Scientist: The surface this nanobody covers on its target, a PqqD family protein, is made of helices flanked by a short strand and an acidic loop.

The target sequence: MKIKKGFTLHQVGDEYIIMQSGTGNVDFSNIISLNPTAARLWKSVEGKEFDVKMLTIYLTEHYEVEADTAACDARQVIKDWLKAGIIE

The starting nanobody: EVQLVESGGGVVQPGGSLRLSCAASGFTLSVAGTAWYRQAAGIERELIASILSSGITDYVDSVKGRFTISRDNSENTMYLQMNSLRAEDTGLYYCARESFSGLGPGYWGQGTLVTVSS

This is the structural model for those sequences.
């Protein structure tokens, strides 16, 4: 899986947003807000092909989470991003 | 196994105060953002207060100045101090761990009921 072309991450102050490149301008109806934890995960996979295993390893390496919990968290990330139309 | 267990709900008069607790297990509260949601009858759960892994807090306008979210990392417990309670604050209060996707919670507690009645 990979992040679809056209989605870019931007930092606005202490907030992170994802914008679709098709608009060229920021429009609140067309942006997705991410917390810093999600933004770091986004950056780790941006421009790469990834799967549940890669995300699980990322989570166990960067956070104090057990492997079984990290695998569940990784599956939830993929489910959420697929549903939002962000990854393919 | 991730678990979130709420407590501290009850019946209170308007203008009163309650403090809700959310005991977390299976993860450390500083790992991911956590939040309080509430659900009034017939309405979807709504976010009311959040605390990021960094400790930065945020609130919806309807509770600003009245509610305070906090956490105690040594007890792995998150709190919601509710002051100046109103009838419209009545509902089922859930604590939740935010998903690493940034698009909503991945884990929920069972809920604790708060009833504000005269």
């Amino acid at each position: 899986m990979k992040i679809k072309k056209g989605f870019t991450l931007h930092q606005v102050g202490d907030e992170y947003i994802i914008m679709q490149s098709g608009t060229g301008n920021v429009d609140f109806s067309n942006i997705i807000s991410l917390n810093p934890t999600a933004a770091r995960l986004w950056k780790s996979v941006e421009g790469k092909e990834f799967d549940v295993k890669m995300l699980t390893i990322y989570l166990t390496e960067h956070y104090e989470v057990e492997a079984d919990t990290a695998a569940c968290d990784a599956r939830q990330v993929i489910k959420d991003w697929l549903k939002a139309g962000i990854i393919e | 196994e991730v678990q979130l267990v709420e407590s501290g709900g009850g019946v209170v008069q308007p203008g009163g105060s309650l403090r809700l607790s959310c005991a977390a297990s299976g993860f450390t509260l500083s790992v991911a953002g956590t939040a309080w949601y509430r659900q009034a009858a017939g309405i979807e759960r709504e976010l009311i207060a959040s605390i990021l892994s960094s400790g930065i807090t945020d609130y919806v306008d309807s509770v600003k100045g009245r509610f305070t979210i906090s956490r105690d990392n040594s007890e792995n417990t998150m709190y919601l101090q509710m002051n100046s309670l109103r009838a419209e604050d009545t509902g089922l209060y859930y604590c939740a761990r935010e998903s690493f996707s940034g698009l909503g919670p991945g884990y929920w507690g069972q809920g604790t009921l708060v009833t504000v009645s005269s």

How do they meet?

Colleague: Every structure and outcome here is computed, and none is measured in an assay. Numbering runs sequentially along each chain, without an antibody scheme. In the binder's CDR3 loop, F100 rests against target T37, L59, Y63 and D73, while S101 and L103 lie against target D80 and W81. Binder R97 forms a salt bridge with target D73. In CDR1, V31 touches target Y63.

Scientist: Call the best design so far the parent sequence. Does the nanobody bind better with G26Y+A32L?

Colleague: Yes, it is predicted to bind better. Both mutations are in CDR1. L32 reaches target T37, where alanine has no steady contact, and binder V31 gains a backbone hydrogen bond to T37. Y26 only grazes target E66 and T69. Leucine's reach may help, though the pair shares the credit. This mutant becomes the parent sequence.

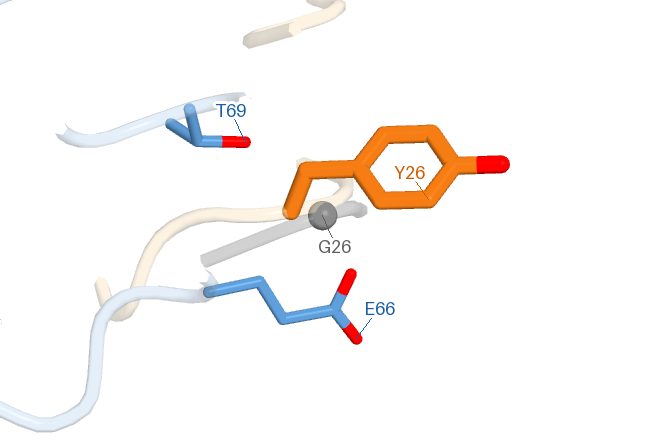
G26Y beside target E66 and T69, with the old side chain gray, the new one orange and target residues blue. Dashes in these pictures mark polar contacts in a single prediction; the text goes by what most predictions agree on, which may be fewer bonds.

Scientist: Is T28A+L103F expected to keep, gain or lose binding?

Colleague: It is expected to gain binding. In CDR1, A28 forms a backbone-to-backbone hydrogen bond with target E64, which threonine hardly touches, and binder Y26 pairs likewise with target E66. F103 keeps leucine's contacts with target D80 and W81 and adds I32, A84 and I86, suggesting that the ring covers more of a hydrophobic patch. Both mutations carry forward.

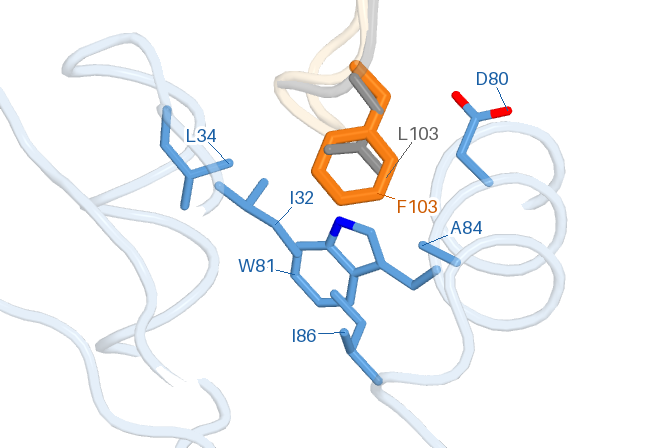
L103F among target I32, L34, D80, W81, A84 and I86.

Scientist: Could S101I boost affinity?

Colleague: No, it is predicted to reduce binding. Serine hydrogen-bonds to target D80 and, through its backbone, to W81. Isoleucine makes neither bond and lies against target I32, L34 and D80 as the binder shifts position. The site seems to suit a small polar residue, so S101 stays.

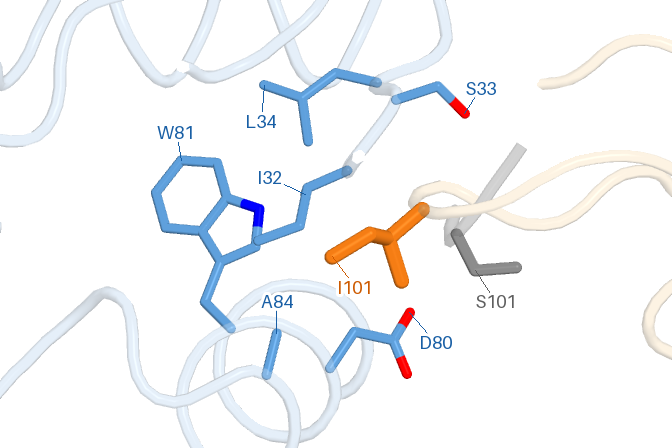
S101I near target I32, L34, D80 and W81, with the old binder laid onto the new pose.

Scientist: Does Y26G+I56R strengthen the binder's hold?

Colleague: No, predicted binding gets weaker. G26 loses the backbone bond to target E66, and binder A28 loses its bond to target E64. Position 56, in CDR2, has no steady contact either way. That points toward the glycine, without isolating it. Neither mutation is kept.

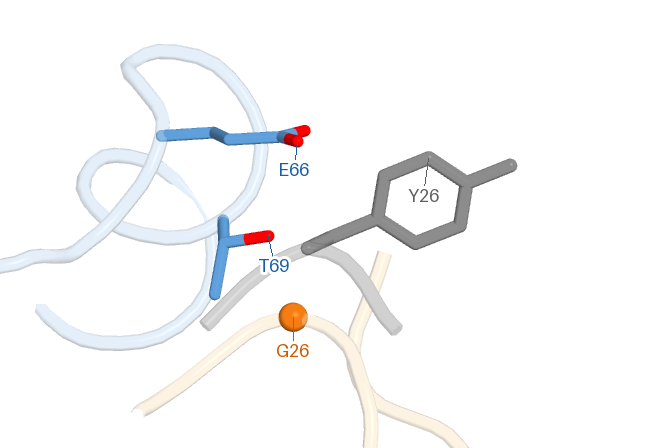
Y26G beside target E66 and T69.

Scientist: Predict the effect of F100W on complex formation.

Colleague: Complex formation is predicted to be disfavored. Tryptophan keeps phenylalanine's partners and adds target V77, but binder V31 and Y107 lose their packing against target E64 and D73, respectively. The larger ring may nudge its surroundings apart. F100 stays.

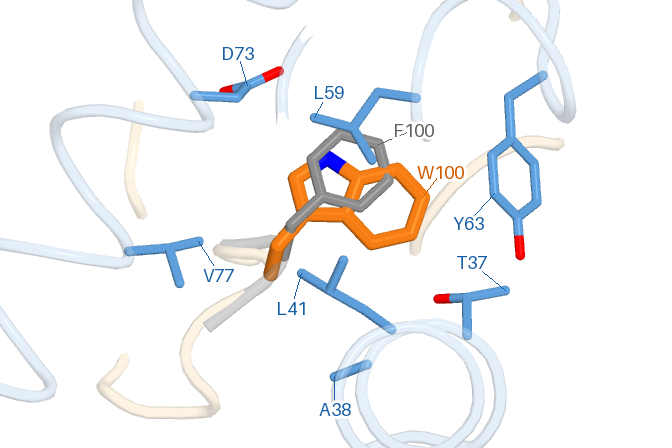
F100W among target T37, L59, Y63, D73 and V77.

Scientist: Does the nanobody bind better with L29I?

Colleague: Yes, modelled binding improves. Neither residue at this CDR1 position steadily touches the target, so the effect is probably indirect, perhaps through loop shape. Binder F100 gains target V65, and binder Y107 now touches target T69 and hydrogen-bonds to its backbone, although binder V2 and V31 lose contacts. L29I joins the parent sequence.

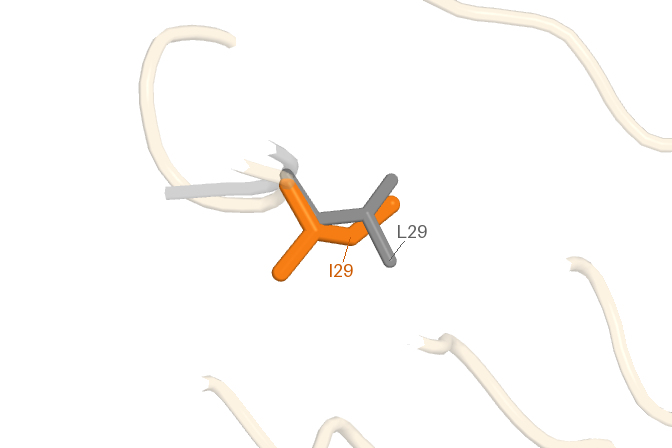
L29I, with no target residue close enough to draw.

Scientist: Should F27W+S101N keep, gain or lose binding?

Colleague: It is expected to lose a great deal. In the parent sequence, F27 of CDR1 rests on target V65, and S101 bonds to target D80 and W81. Both replacements are larger, but the mutant cannot be placed reliably on the target, so crowding is only a guess. Neither is kept.

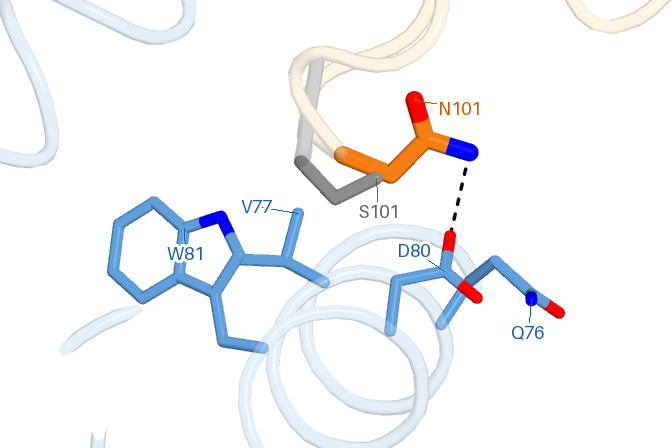
S101N near target Q76, V77, D80 and W81.

Scientist: Could F27Y+A28Y raise affinity?

Colleague: No, it is expected to reduce binding sharply. Y27 keeps target V65 and adds T69. Y28 still hydrogen-bonds to target E64, but no longer backbone to backbone, and binder Y26 loses its pairing with target E66. The new contacts apparently cannot replace those bonds. The parent sequence stands.

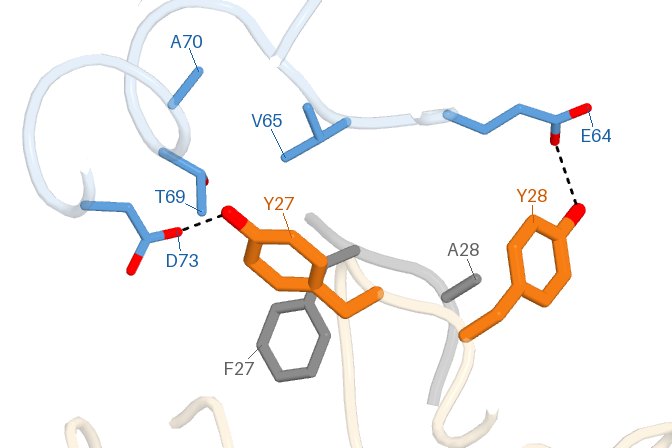
F27Y+A28Y near target E64, V65, T69, A70 and D73.

Scientist: Does F100I+Y107R tighten the hold?

Colleague: No, computed binding gets far weaker. Two CDR3 rings go: F100 from its largely hydrophobic pocket, and Y107 from its hydrogen bonds with target T69 and D73. No dependable arrangement emerges, so contacts cannot tell us which loss matters more. Both rings stay.

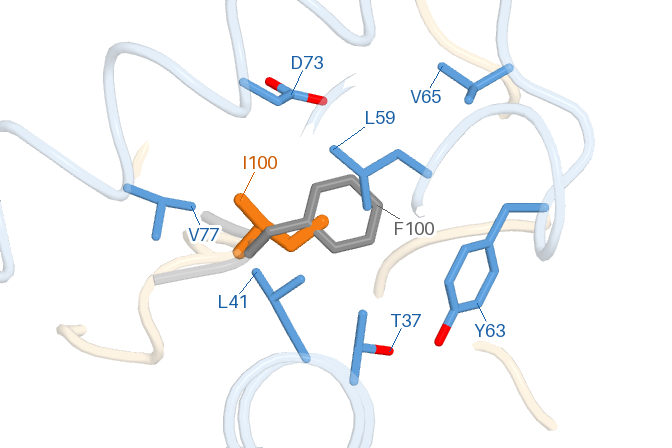
F100I among target T37, L59, Y63, V65 and D73.

Scientist: What do you predict for complex formation with A28N+S99H?

Colleague: It is predicted to be strongly disfavored. In CDR3, H99 settles against target Q76 and V77, where serine only skims the surface. N28 hydrogen-bonds to target E64, but the backbone pairings with E64 and E66 vanish, and binder F27 leaves target V65. The CDR1 losses plausibly outweigh the added packing. Neither mutation carries forward.

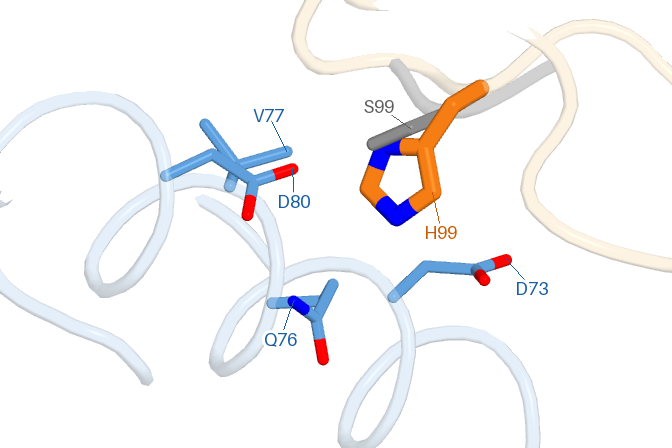
S99H near target D73, Q76, V77 and D80.

Scientist: Is binding any better with L32A?

Colleague: No, it is predicted to be far worse. Alanine gives up leucine's contact with target T37, and binder F100 and Y107 lose target V65 and T69, respectively. This reversion isolates the value of leucine, which may help seat CDR3 as well as touching the target itself. L32 stays.

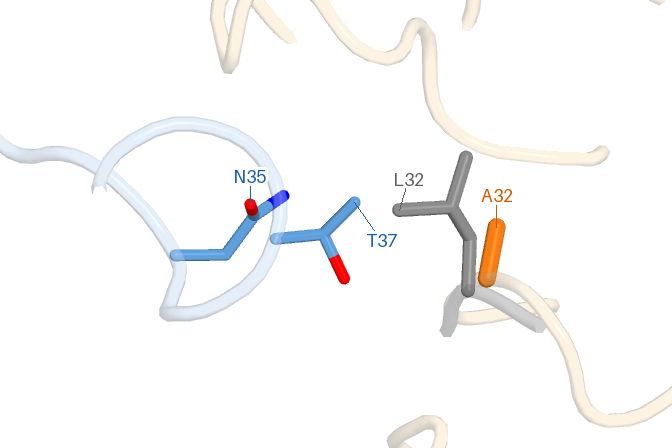
L32A beside target N35 and T37.

Scientist: Would you expect S101R+G102L to keep, gain or lose binding?

Colleague: A large loss is predicted. The mutations remove the serine hydroxyl at target D80 and add bulk where CDR3's G102 brushes target S33, L34, N35 and A38. Space may be short there, but the mutant's placement is too uncertain to say. The parent sequence is unchanged.

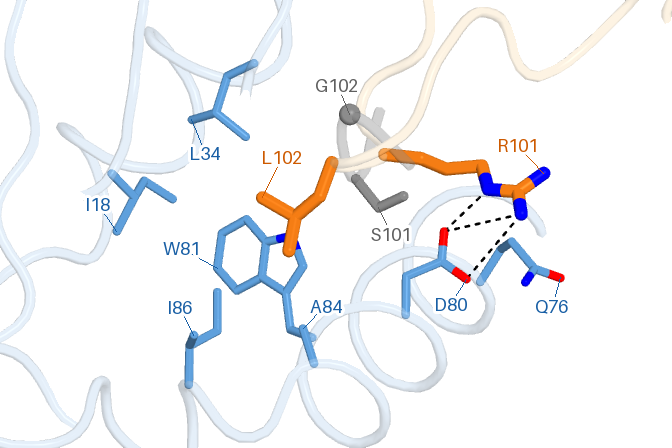
S101R+G102L near target L34, Q76, D80 and W81.

Scientist: Could A28T+F103R boost binding?

Colleague: No, predicted binding falls steeply. T28 keeps the backbone pairing with target E64 and adds another hydrogen bond. R103 retains target I32 and D80 but loses W81, A84 and I86. A charged side chain probably suits that patch poorly, even with D80 nearby, though threonine may share the blame. Neither is kept.

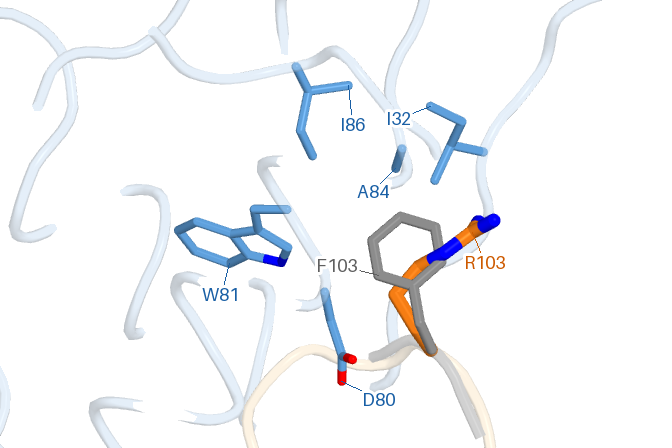
F103R among target I32, D80, W81, A84 and I86.

Scientist: Does Y26R+A28R strengthen the grip on the target?

Colleague: No, modelled binding is much weaker. Salt bridges do form, from R26 to target E66 and D68 and from R28 to target E64. Yet both backbone pairings disappear, and binder F27 and F100 lose target V65. Matching this loop's charge appears to count for less than lying closely along it. The parent sequence remains.

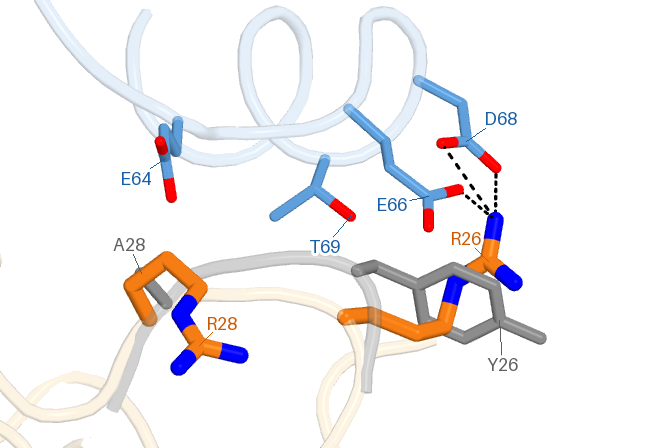
Y26R+A28R near target E64, E66, D68 and T69.

Scientist: Predict how F27S affects complex formation.

Colleague: It is predicted to be heavily disfavored. Serine trades the ring's contact with target V65 for a hydrogen bond to the backbone of E64, and binder Y26 comes away from target E66 and T69. The ring may brace this stretch of CDR1. F27 stays.

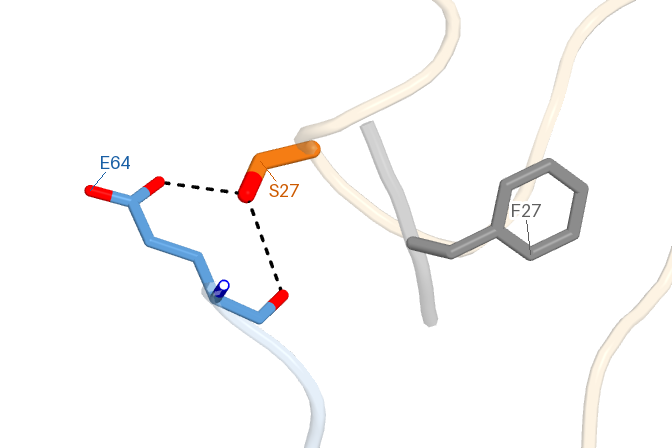
F27S beside target E64, with the old binder laid onto the new pose.

Scientist: Does the nanobody bind better with A28N alone?

Colleague: No, predicted binding is far worse. Asparagine scarcely touches target E64, losing alanine's backbone bond, and binder Y26 again loses target E66 and T69. So A28N is costly even without S99H, perhaps because its larger side chain upsets the backbone alignment. A28 stays.

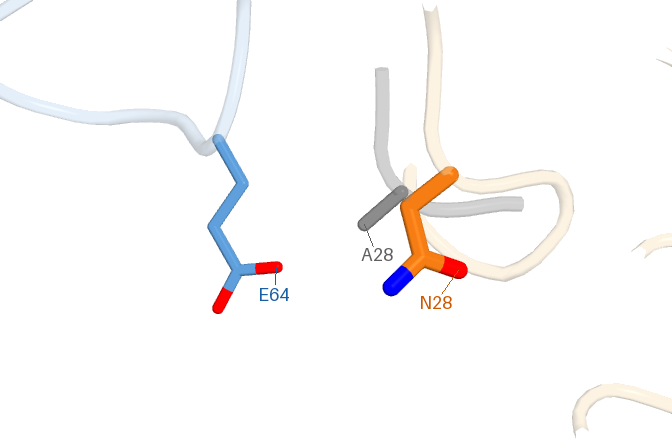
A28N beside target E64.

Scientist: Is Y26G+L32A expected to keep, gain or lose binding?

Colleague: It is expected to lose substantially. This time G26 keeps the backbone bond to target E66, so that bond does not require tyrosine. A32 loses target T37, and binder F100 and F103 lose target V65 and I86, respectively. L32A alone already brings a large predicted loss, leaving glycine's share unclear. Neither is kept.

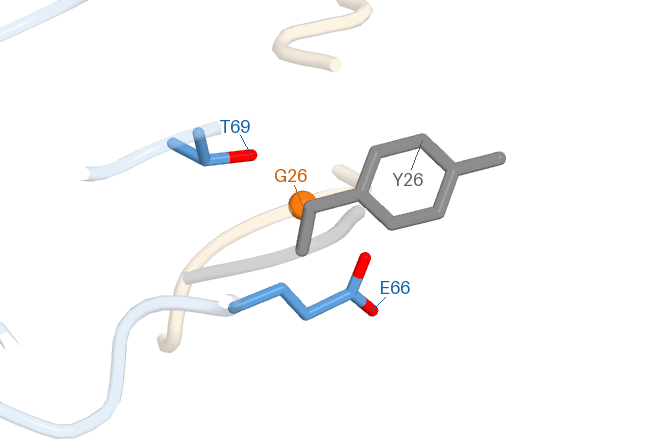
Y26G beside target E66 and T69.

Scientist: Which design comes out best overall?

Colleague: It carries G26Y+T28A+L29I+A32L+L103F, has a confidently modelled interface, and is predicted to bind far better than the starting nanobody.

Its sequence: EVQLVESGGGVVQPGGSLRLSCAASYFAISVLGTAWYRQAAGIERELIASILSSGITDYVDSVKGRFTISRDNSENTMYLQMNSLRAEDTGLYYCARESFSGFGPGYWGQGTLVTVSS

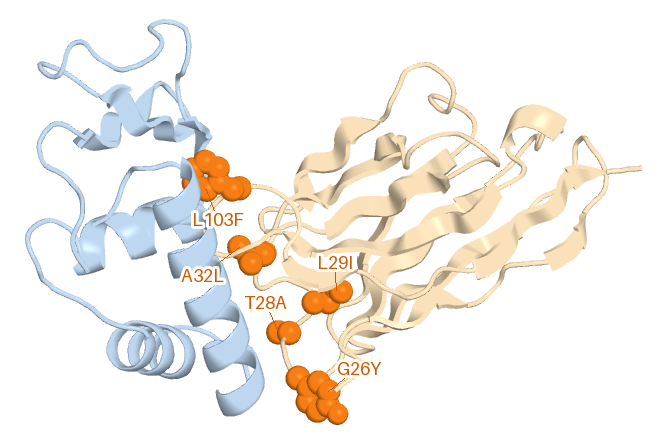
The whole final complex, with the target pale blue, the binder pale orange and side chains that differ from the start as orange spheres.

Scientist: What does this target want from a binder?

Colleague: In CDR3, the predictions favor phenylalanine at 100, against target T37, L59, Y63 and V65, and at 103, against target I32, W81, A84 and I86. Between them, they favor small, polar S101 bonding to target D80 and W81. Binder R97 and Y107 engage target D73, though neither is changed on its own.

In CDR1, they favor backbone pairing with target E64 and E66, with tyrosine at binder position 26, phenylalanine at 27 and a small alanine at 28. Isoleucine at 29 seems to help indirectly, and leucine at 32 supplies the reach to target T37.

They argue against enlarging binder positions 28, 100 or 101, shrinking 27 or 32, and swapping interface rings for arginine. On this surface, an extra hydrogen bond or salt bridge is not expected to pay if it costs the backbone pairing or the hydrophobic packing.